The target, UPF0102 protein SAMN05216586_10440 from Pseudomonadaceae: MPHPTSRQQLGNLAERMAEQIMCNAGLSCLARNYRCRQGELDLVMRDGDTVVFVEVRYRQQSHWGSAAESVNRAKQHRLIHTAQHYLLNTPRLANQPCRFDVIAAEGDPSNPKSYHWIREAFTC

The starting binder, a 116-residue nanobody numbered sequentially along its chain: QLQLVESGGGLVQAGGSLRLSCTASGSADLMGWFRQGPGKEREFVAYISEDGRDIYYADSVKGRFTISRDNAKNTLYLQMNSLKSEDTAVYYCAAMPLENPLKLVWGKGTRVTVSS

Folding the sequences together gives this model.
Amino acid sequence: MPHPTSRQQLGNLAERMAEQIMCNAGLSCLARNYRCRQGELDLVMRDGDTVVFVEVRYRQQSHWGSAAESVNRAKQHRLIHTAQHYLLNTPRLANQPCRFDVIAAEGDPSNPKSYHWIREAFTC
Amino acid sequence: QLQLVESGGGLVQAGGSLRLSCTASGSADLMGWFRQGPGKEREFVAYISEDGRDIYYADSVKGRFTISRDNAKNTLYLQMNSLKSEDTAVYYCAAMPLENPLKLVWGKGTRVTVSS
């Protein structure tokens, strides 16, 4: 019988690895797993004066798709609305520059080479 | 560029009511109210989503204030009941424009004074 949380554990590892990769590049973490009714943000990071909203996408195996695929329009809308909620609740950050990044991972989430960082993956 | 004009502020006795309005020059996604009391930082009061389904209030105003919007008129409202002296502040309309939804645009504010 497969362990019921093993897929969740791999996803959690991917999010922590993405945070580490971004911190090693000089960013700092402002929030993890921020949620509101409209959606969630996997990571909120700071790159100098810029607030970076991060979607972490992980696929263990897929012959038919990849984690690097662009974020679809419905998901983009949910991410934008959740970012608005975050900024309203953190108003000193509200007029600083913002961007959305994707950290895409496939295969072994413990391997840093499995990760691709797509800066400014979509615009509003 | 989106512009916001507040109205409806004034002097009111404690326990009284006021209704604030904010007219936007165009369509906005999230809209809300903030306030700044004497010697204080600007603080959140309430916000409402474009479709009206997500409404949030600060704890200090919950049950006394009601936010609403009329998208046909591009107008945001704040009905303020059971006013207290600590509600004295300049009230600011805020909105996130549809064309630049991570930008927070502010009105110039309308003053509310609650006397005892």

The site centered on a helical stretch of the target bearing Ala83, Gln84, His85, Leu87 and Leu88. It extended to Phe100 on a strand and to the loop residues Arg37, Gln38, Asn95 and Cys124. Computation, not experiment, underlay every structure and every effect on binding described here.

In the starting model, the first baseline, binder Leu30, Phe34, Tyr47, Met96 and Leu104 gathered around target Leu88, while binder Leu102 lay in a hydrophobic patch. Binder Asp29, Tyr47 and Asp54 supplied polar side-chain contacts.

## Candidate 1: D29N and L102Q

Modeled together, D29N and L102Q appeared to impair binding severely. Binder Asp29 had hydrogen-bonded to target Gln84, and binder Leu102 had rested against the target's Ala83, Leu87, Phe100 and Cys124. The candidate could not be placed reliably and was dropped. Burying a polar amide in that patch was a plausible cost, although Asn29 may have contributed.

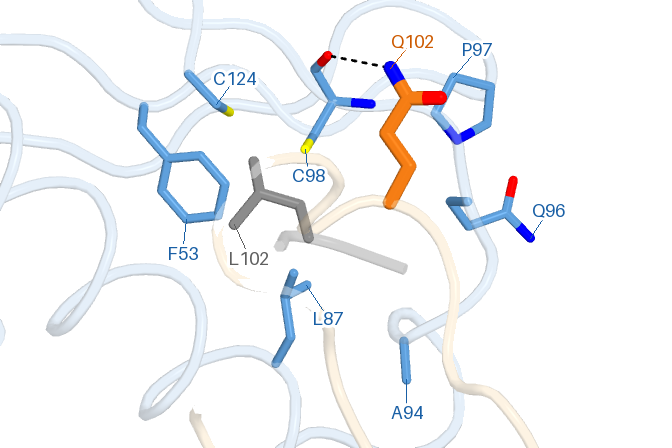
L102Q is shown with target Phe53, Leu87, Cys98 and Cys124, the old side chain in gray, the new in orange and target residues in blue. Each close-up shows one of several predicted models, with close polar atoms joined by dashes; a bond that most other predictions lack is treated as absent in the text.

## Candidate 2: Y47M and D54G

The predicted effect of Y47M and D54G on binding was strongly negative. Binder Tyr47 had hydrogen-bonded to target His85 and leaned on both it and Leu88. Binder Asp54 had formed a salt bridge with target Arg37 and a hydrogen bond with Gln38. Methionine lacks the ring and hydroxyl, and glycine has no side chain, so either loss might explain why no convincing complex emerged. The baseline stood.

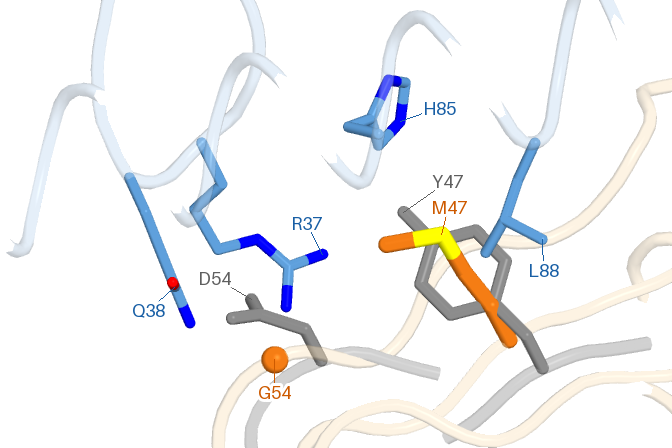
Y47M and D54G are shown with target Arg37, Gln38, His85 and Leu88.

## Candidate 3: Y47E and D54G

Introduced into the binder, Y47E and D54G gave a computed affinity that was badly compromised, with no dependable binding geometry. Glutamate could in principle pair with target His85, but would bring charge beside target Leu88. Since D54G was again present, the cost of replacing the tyrosine remained unresolved. Neither substitution was kept.

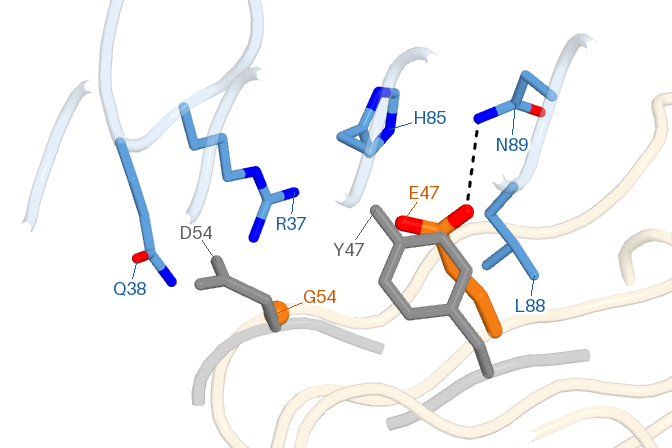
Y47E and D54G are shown with target Arg37, Gln38, His85 and Leu88.

## Candidate 4: Y56G and L104Y

Under Y56G and L104Y, predicted binding was greatly impaired. Binder Tyr56 had lain against target His85, while binder Leu104 had touched target Leu88 and Ala94 and made a backbone hydrogen bond to Asn95. Removing one ring may have left a gap, and adding another may have crowded the helix, but the new arrangement was too uncertain to tell. The baseline was retained.

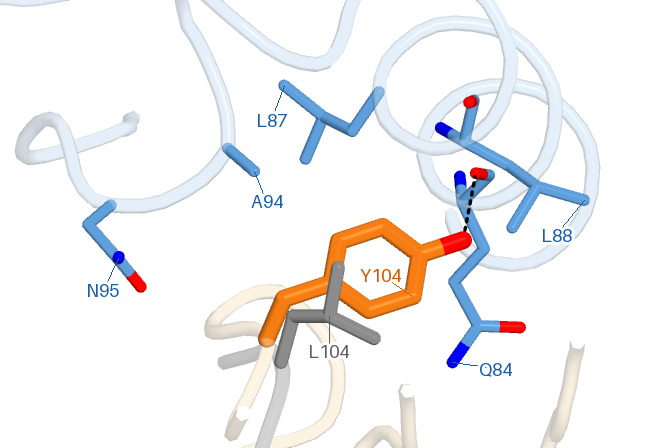
L104Y is shown with target Leu87, Leu88, Ala94 and Asn95.

## Candidate 5: Y56W and L102P

The Y56W and L102P candidate was expected to bind far more weakly than the baseline, and was set aside. No trustworthy structure resulted. Proline constrains the backbone and probably could not match leucine's reach toward target Leu87 and Phe100, while tryptophan may have been too bulky beside target His85.

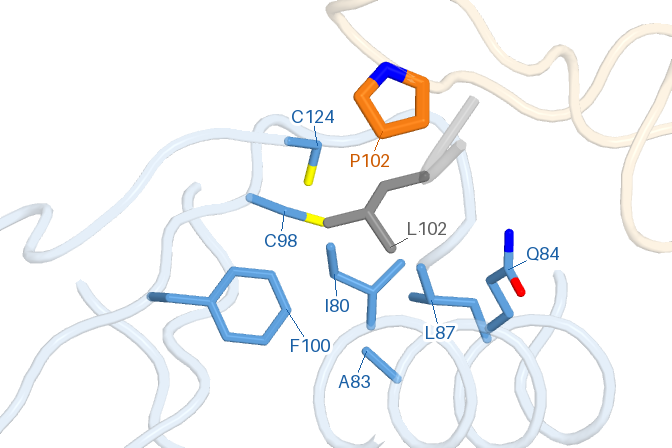
L102P is overlaid on the baseline pose, with target Ala83, Leu87, Phe100 and Cys124.

## Candidate 6: D29S and L102F

When D29S and L102F were modeled, they appeared to impair binding, and the binder's position became uncertain. Phenylalanine kept binder position 102 hydrophobic, perhaps the reason this loss was smaller than those involving glutamine or proline. Still, its ring may have fitted poorly, or serine may have fallen short of target Gln84. The baseline was unchanged.

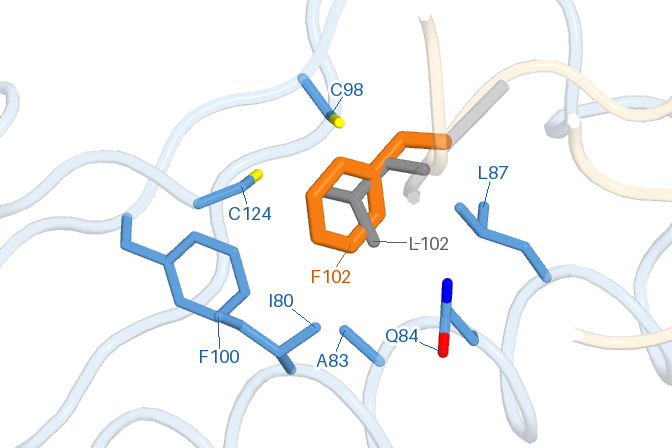
L102F is shown with target Ala83, Leu87, Phe100 and Cys124.

## Candidate 7: L30I and D54N

The computed effect of L30I and D54N on binding was positive. Binder Ile30 met target Gln84 and Leu88, as leucine had. Binder Asn54 kept the hydrogen bond and packing with target Gln38 but gave up the salt bridge to Arg37, which therefore seemed dispensable. The contacts did not explain the gain. Both substitutions entered the new baseline.

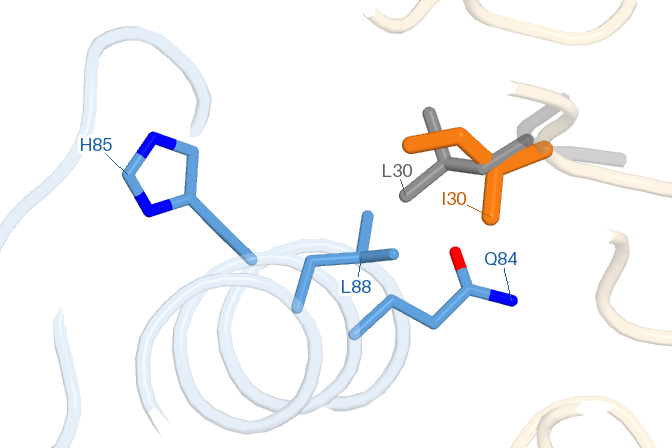
L30I is shown with target Gln84, His85 and Leu88.

## Candidate 8: I30L and Y47F

Introduced into this baseline, I30L and Y47F gave a sharply compromised predicted affinity, and were discarded. Binder Ile30 and Tyr47 had both touched target Leu88, the tyrosine also meeting His85; their replacements could not be located with confidence. Because the starting design had accommodated Leu30, suspicion fell on the lost hydroxyl, although it made no hydrogen bond to the target in this baseline's model.

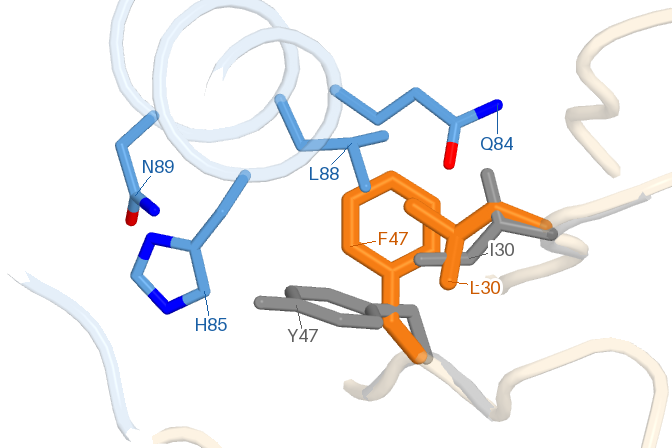
I30L and Y47F are overlaid on the baseline pose, with target Gln84, His85 and Leu88.

## Candidate 9: P101R and L104N

Modeled binding under P101R and L104N was severely impaired, and no clear docking arrangement remained. Binder Pro101 had rested on target Ile80 and Cys124, and binder Leu104 on target Ala94. Charged or polar side chains presumably suited these nonpolar neighbors poorly, since burying them means shedding bound water. Neither was carried forward.

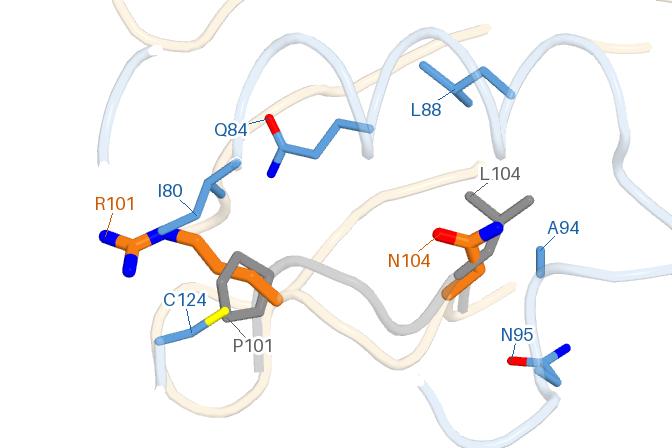
P101R and L104N are overlaid on the baseline pose, with target Ile80, Ala94, Asn95 and Cys124.

## Candidate 10: N54Y and P101L

The N54Y and P101L candidate was expected to bind more tightly than the baseline, and replaced it. Binder Tyr54 lay against target Gln38 without asparagine's hydrogen bond, while binder Tyr47 gained a hydrogen bond to that glutamine. Binder Leu101 preserved proline's contacts with target Ile80 and Cys124 and the backbone hydrogen bond to Gln84. Elsewhere, binder Leu104 lost its backbone bond to target Asn95. The larger side chains may have covered the surface better, but neither could be credited alone.

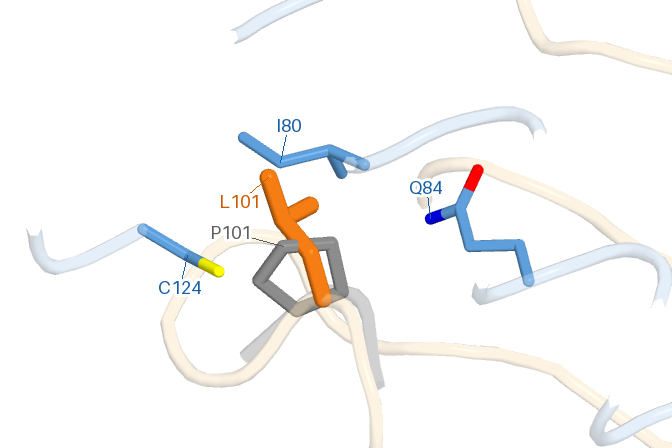
P101L is shown with target Ile80, Gln84 and Cys124.

## Candidate 11: Y54Q and K103W

In the model, Y54Q with K103W appeared to impair binding greatly, leaving the complex ill defined. Binder Tyr54 had covered target Gln38, whereas binder Lys103 had only grazed target Ala94 and Asn95. Position 54 had already accepted an amide, so the bulky tryptophan was the likelier, though unproven, cause. The baseline held.

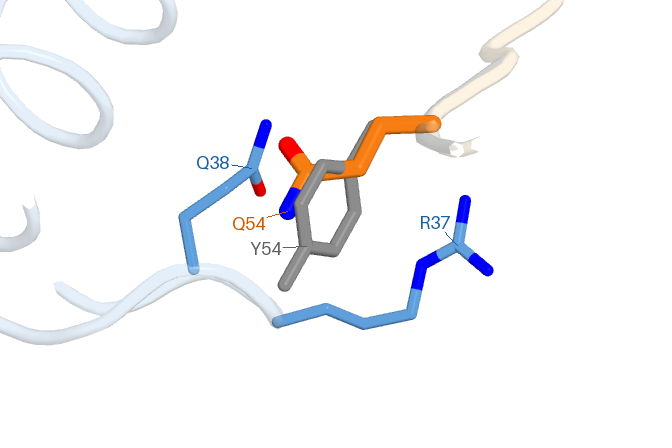
Y54Q is overlaid on the baseline pose, with target Arg37 and Gln38.

## Candidate 12: L102Y and K103Y

The effect of L102Y and K103Y on predicted binding was strongly negative. In the baseline, binder Leu102 nestled among the target's Phe53, Ala83, Leu87, Cys98, Phe100 and Cys124. Tyrosine would bring bulk and a hydroxyl into this nonpolar pocket, though an aromatic residue at binder position 103 may also have been costly. The candidate yielded no credible interface and was not kept.

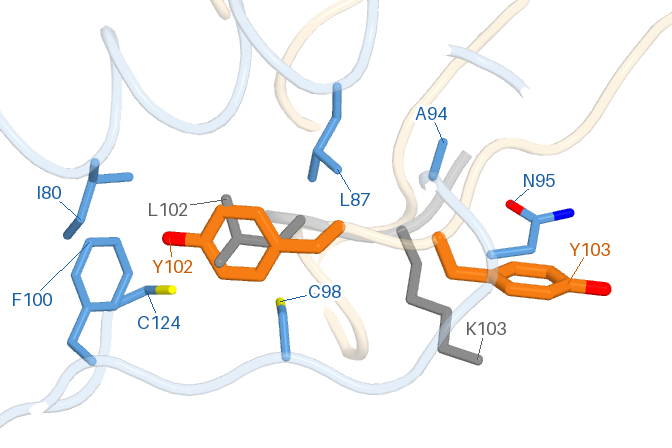
L102Y and K103Y are shown with target Leu87, Ala94, Asn95 and Phe100.

## Candidate 13: D29S and L104N

Placed in the binder, D29S and L104N gave a much lower computed affinity, and the new contacts could not be assigned. Binder Asp29 had hydrogen-bonded to target Gln84, and binder Leu104 had lain on target Leu88 and Ala94. Serine may have lost the bond and asparagine the hydrophobic packing, but neither was ever examined alone. The baseline remained.

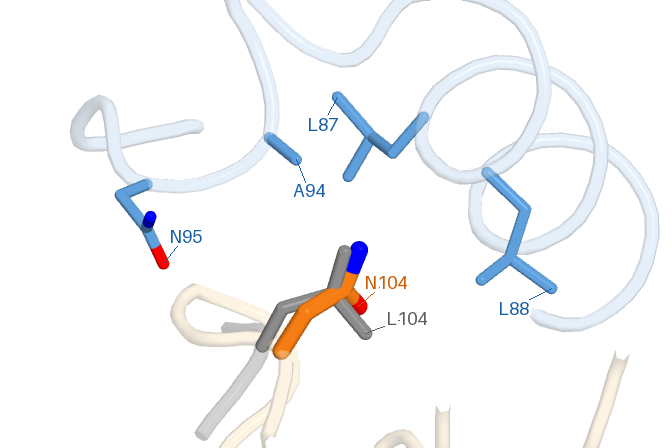
L104N is shown with target Leu87, Leu88, Ala94 and Asn95.

## Candidate 14: M96V and L102M

Under M96V and L102M, predicted binding was heavily impaired, with no reliable fit to the target. Binder Met96 had stretched across target Gln84 and Leu87, adjoining the pocket filled by binder Leu102. Both replacements were hydrophobic, which suggested that length and branching mattered at one or both positions. The pair was rejected.

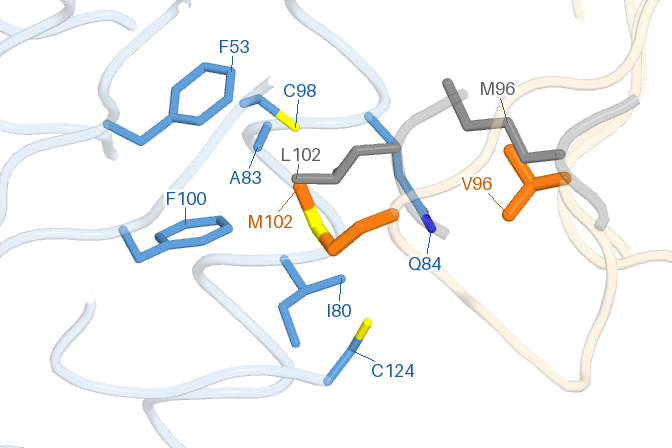
M96V and L102M are shown with target Phe53, Ala83, Gln84 and Phe100.

## Candidate 15: Y54D and E99D

The Y54D and E99D candidate was expected to bind more weakly than the baseline, which stayed in place. Binder Asp54 regained a hydrogen bond to target Gln38, but not the original salt bridge. Meanwhile binder Tyr47 lost its bond to that glutamine, and binder Phe34 lost contact with target Pro91. Binder residue 99 made no consistent target contact in either form, so position 54 was the more probable source of the decline.

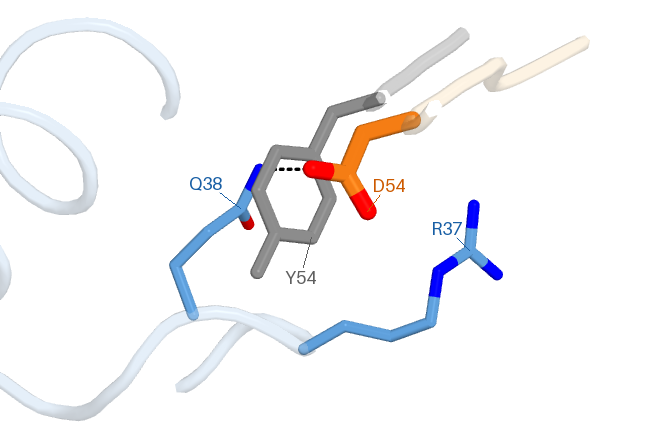
Y54D is shown with target Arg37 and Gln38.

## Candidate 16: Y56D and M96K

Modeled as a pair, Y56D and M96K appeared to impair binding severely. In this baseline, binder Tyr56 lay against target Arg37, Gln38 and His85, hydrogen-bonding to Gln38 and to both the backbone and side chain of Arg37. Aspartate was probably too short to sustain this network, and lysine would place a charge near target Leu87. The binding mode was unresolved, and neither substitution was retained.

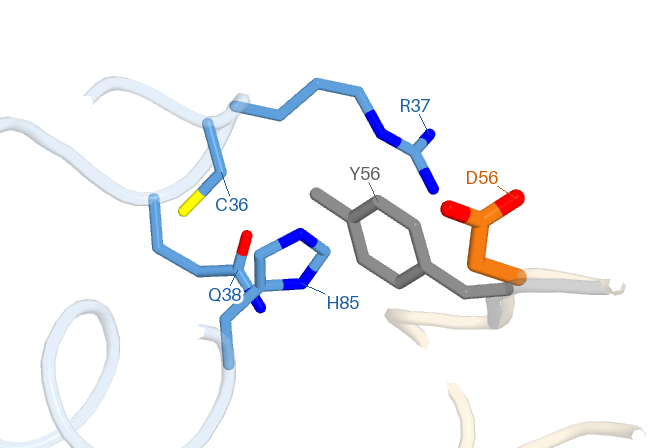
Y56D is overlaid on the baseline pose, with target Cys36, Arg37, Gln38 and His85.

## Candidate 17: Y56E and M96H

Introduced together, Y56E and M96H gave a predicted affinity that was greatly compromised, again without a secure placement. Offering target Arg37 a longer acidic side chain did not compensate for replacing binder Tyr56 and Met96. The aromatic ring, methionine's flexible nonpolar chain, or both seemed important. The baseline stood.

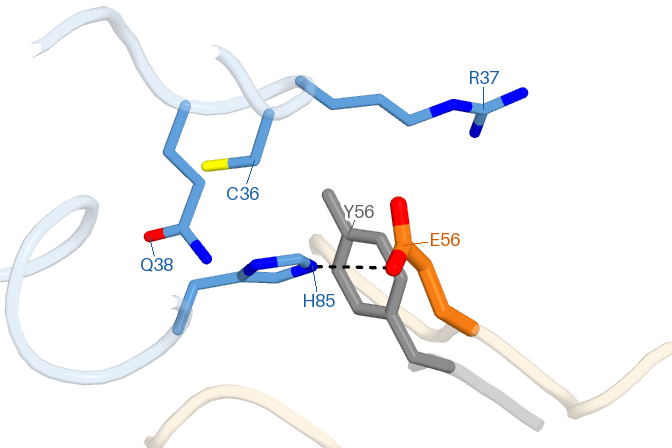
Y56E is shown with target Cys36, Arg37, Gln38 and His85.

## Candidate 18: Y54F and I55Y

Computed binding under Y54F and I55Y was roughly preserved. Binder Phe54 kept contact with target Gln38 and reached His81, and binder Trp106 picked up target Pro91. However, binder Tyr55 merely brushed target Arg37, where Ile55 had made a backbone hydrogen bond. Binder Tyr56 also lost its hold on target Gln38 and its bond to the Arg37 backbone. Gains and losses seemingly canceled, and the baseline was kept.

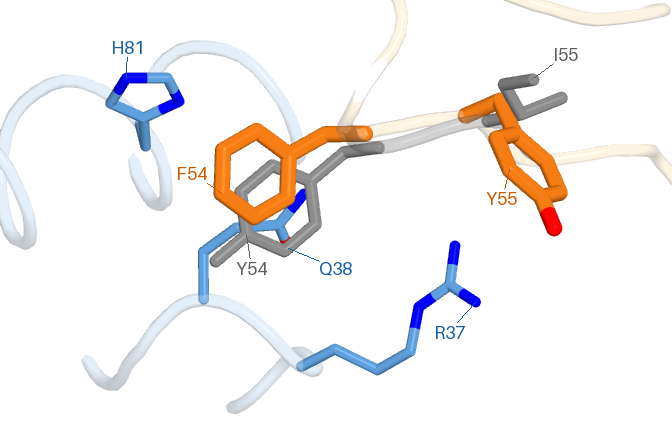
Y54F and I55Y are shown with target Arg37, Gln38 and His81.

## The resulting design

Candidate 10 was the overall best. Differing from the start by L30I, D54Y and P101L, it ranked far above it in predicted binding, and its interface was modeled with moderate confidence.

Its sequence: QLQLVESGGGLVQAGGSLRLSCTASGSADIMGWFRQGPGKEREFVAYISEDGRYIYYADSVKGRFTISRDNAKNTLYLQMNSLKSEDTAVYYCAAMPLENLLKLVWGKGTRVTVSS

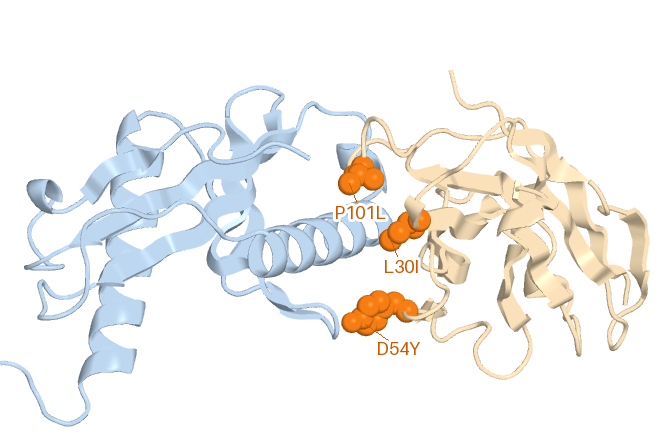
The whole final complex is shown with the target in pale blue, the binder in pale orange and the side chains that differ from the start as orange spheres.

The predictions favored a binder that covered the target helix with closely fitting nonpolar side chains: isoleucine at 30, methionine at 96 and leucine at 101, 102 and 104, alongside the untested Phe34. Binder Leu102 filled the pocket around target Leu87 and Phe100, and every candidate replacing it fared worse. For the polar surface, they favored binder Asp29 against target Gln84, and binder Tyr47 and Tyr56, whose combination of packing and hydrogen bonding linked target His85 to the Arg37–Gln38 loop. Binder position 54 accepted either tyrosine or phenylalanine against target Gln38 and needed no salt bridge.

Because substitutions came in pairs, each preference remained an inference. Within that limit, the predictions argued against charged or polar residues at binder positions 96, 101, 102 and 104, against aromatic bulk at 102 through 104, and against giving up the tyrosines at 47 and 56.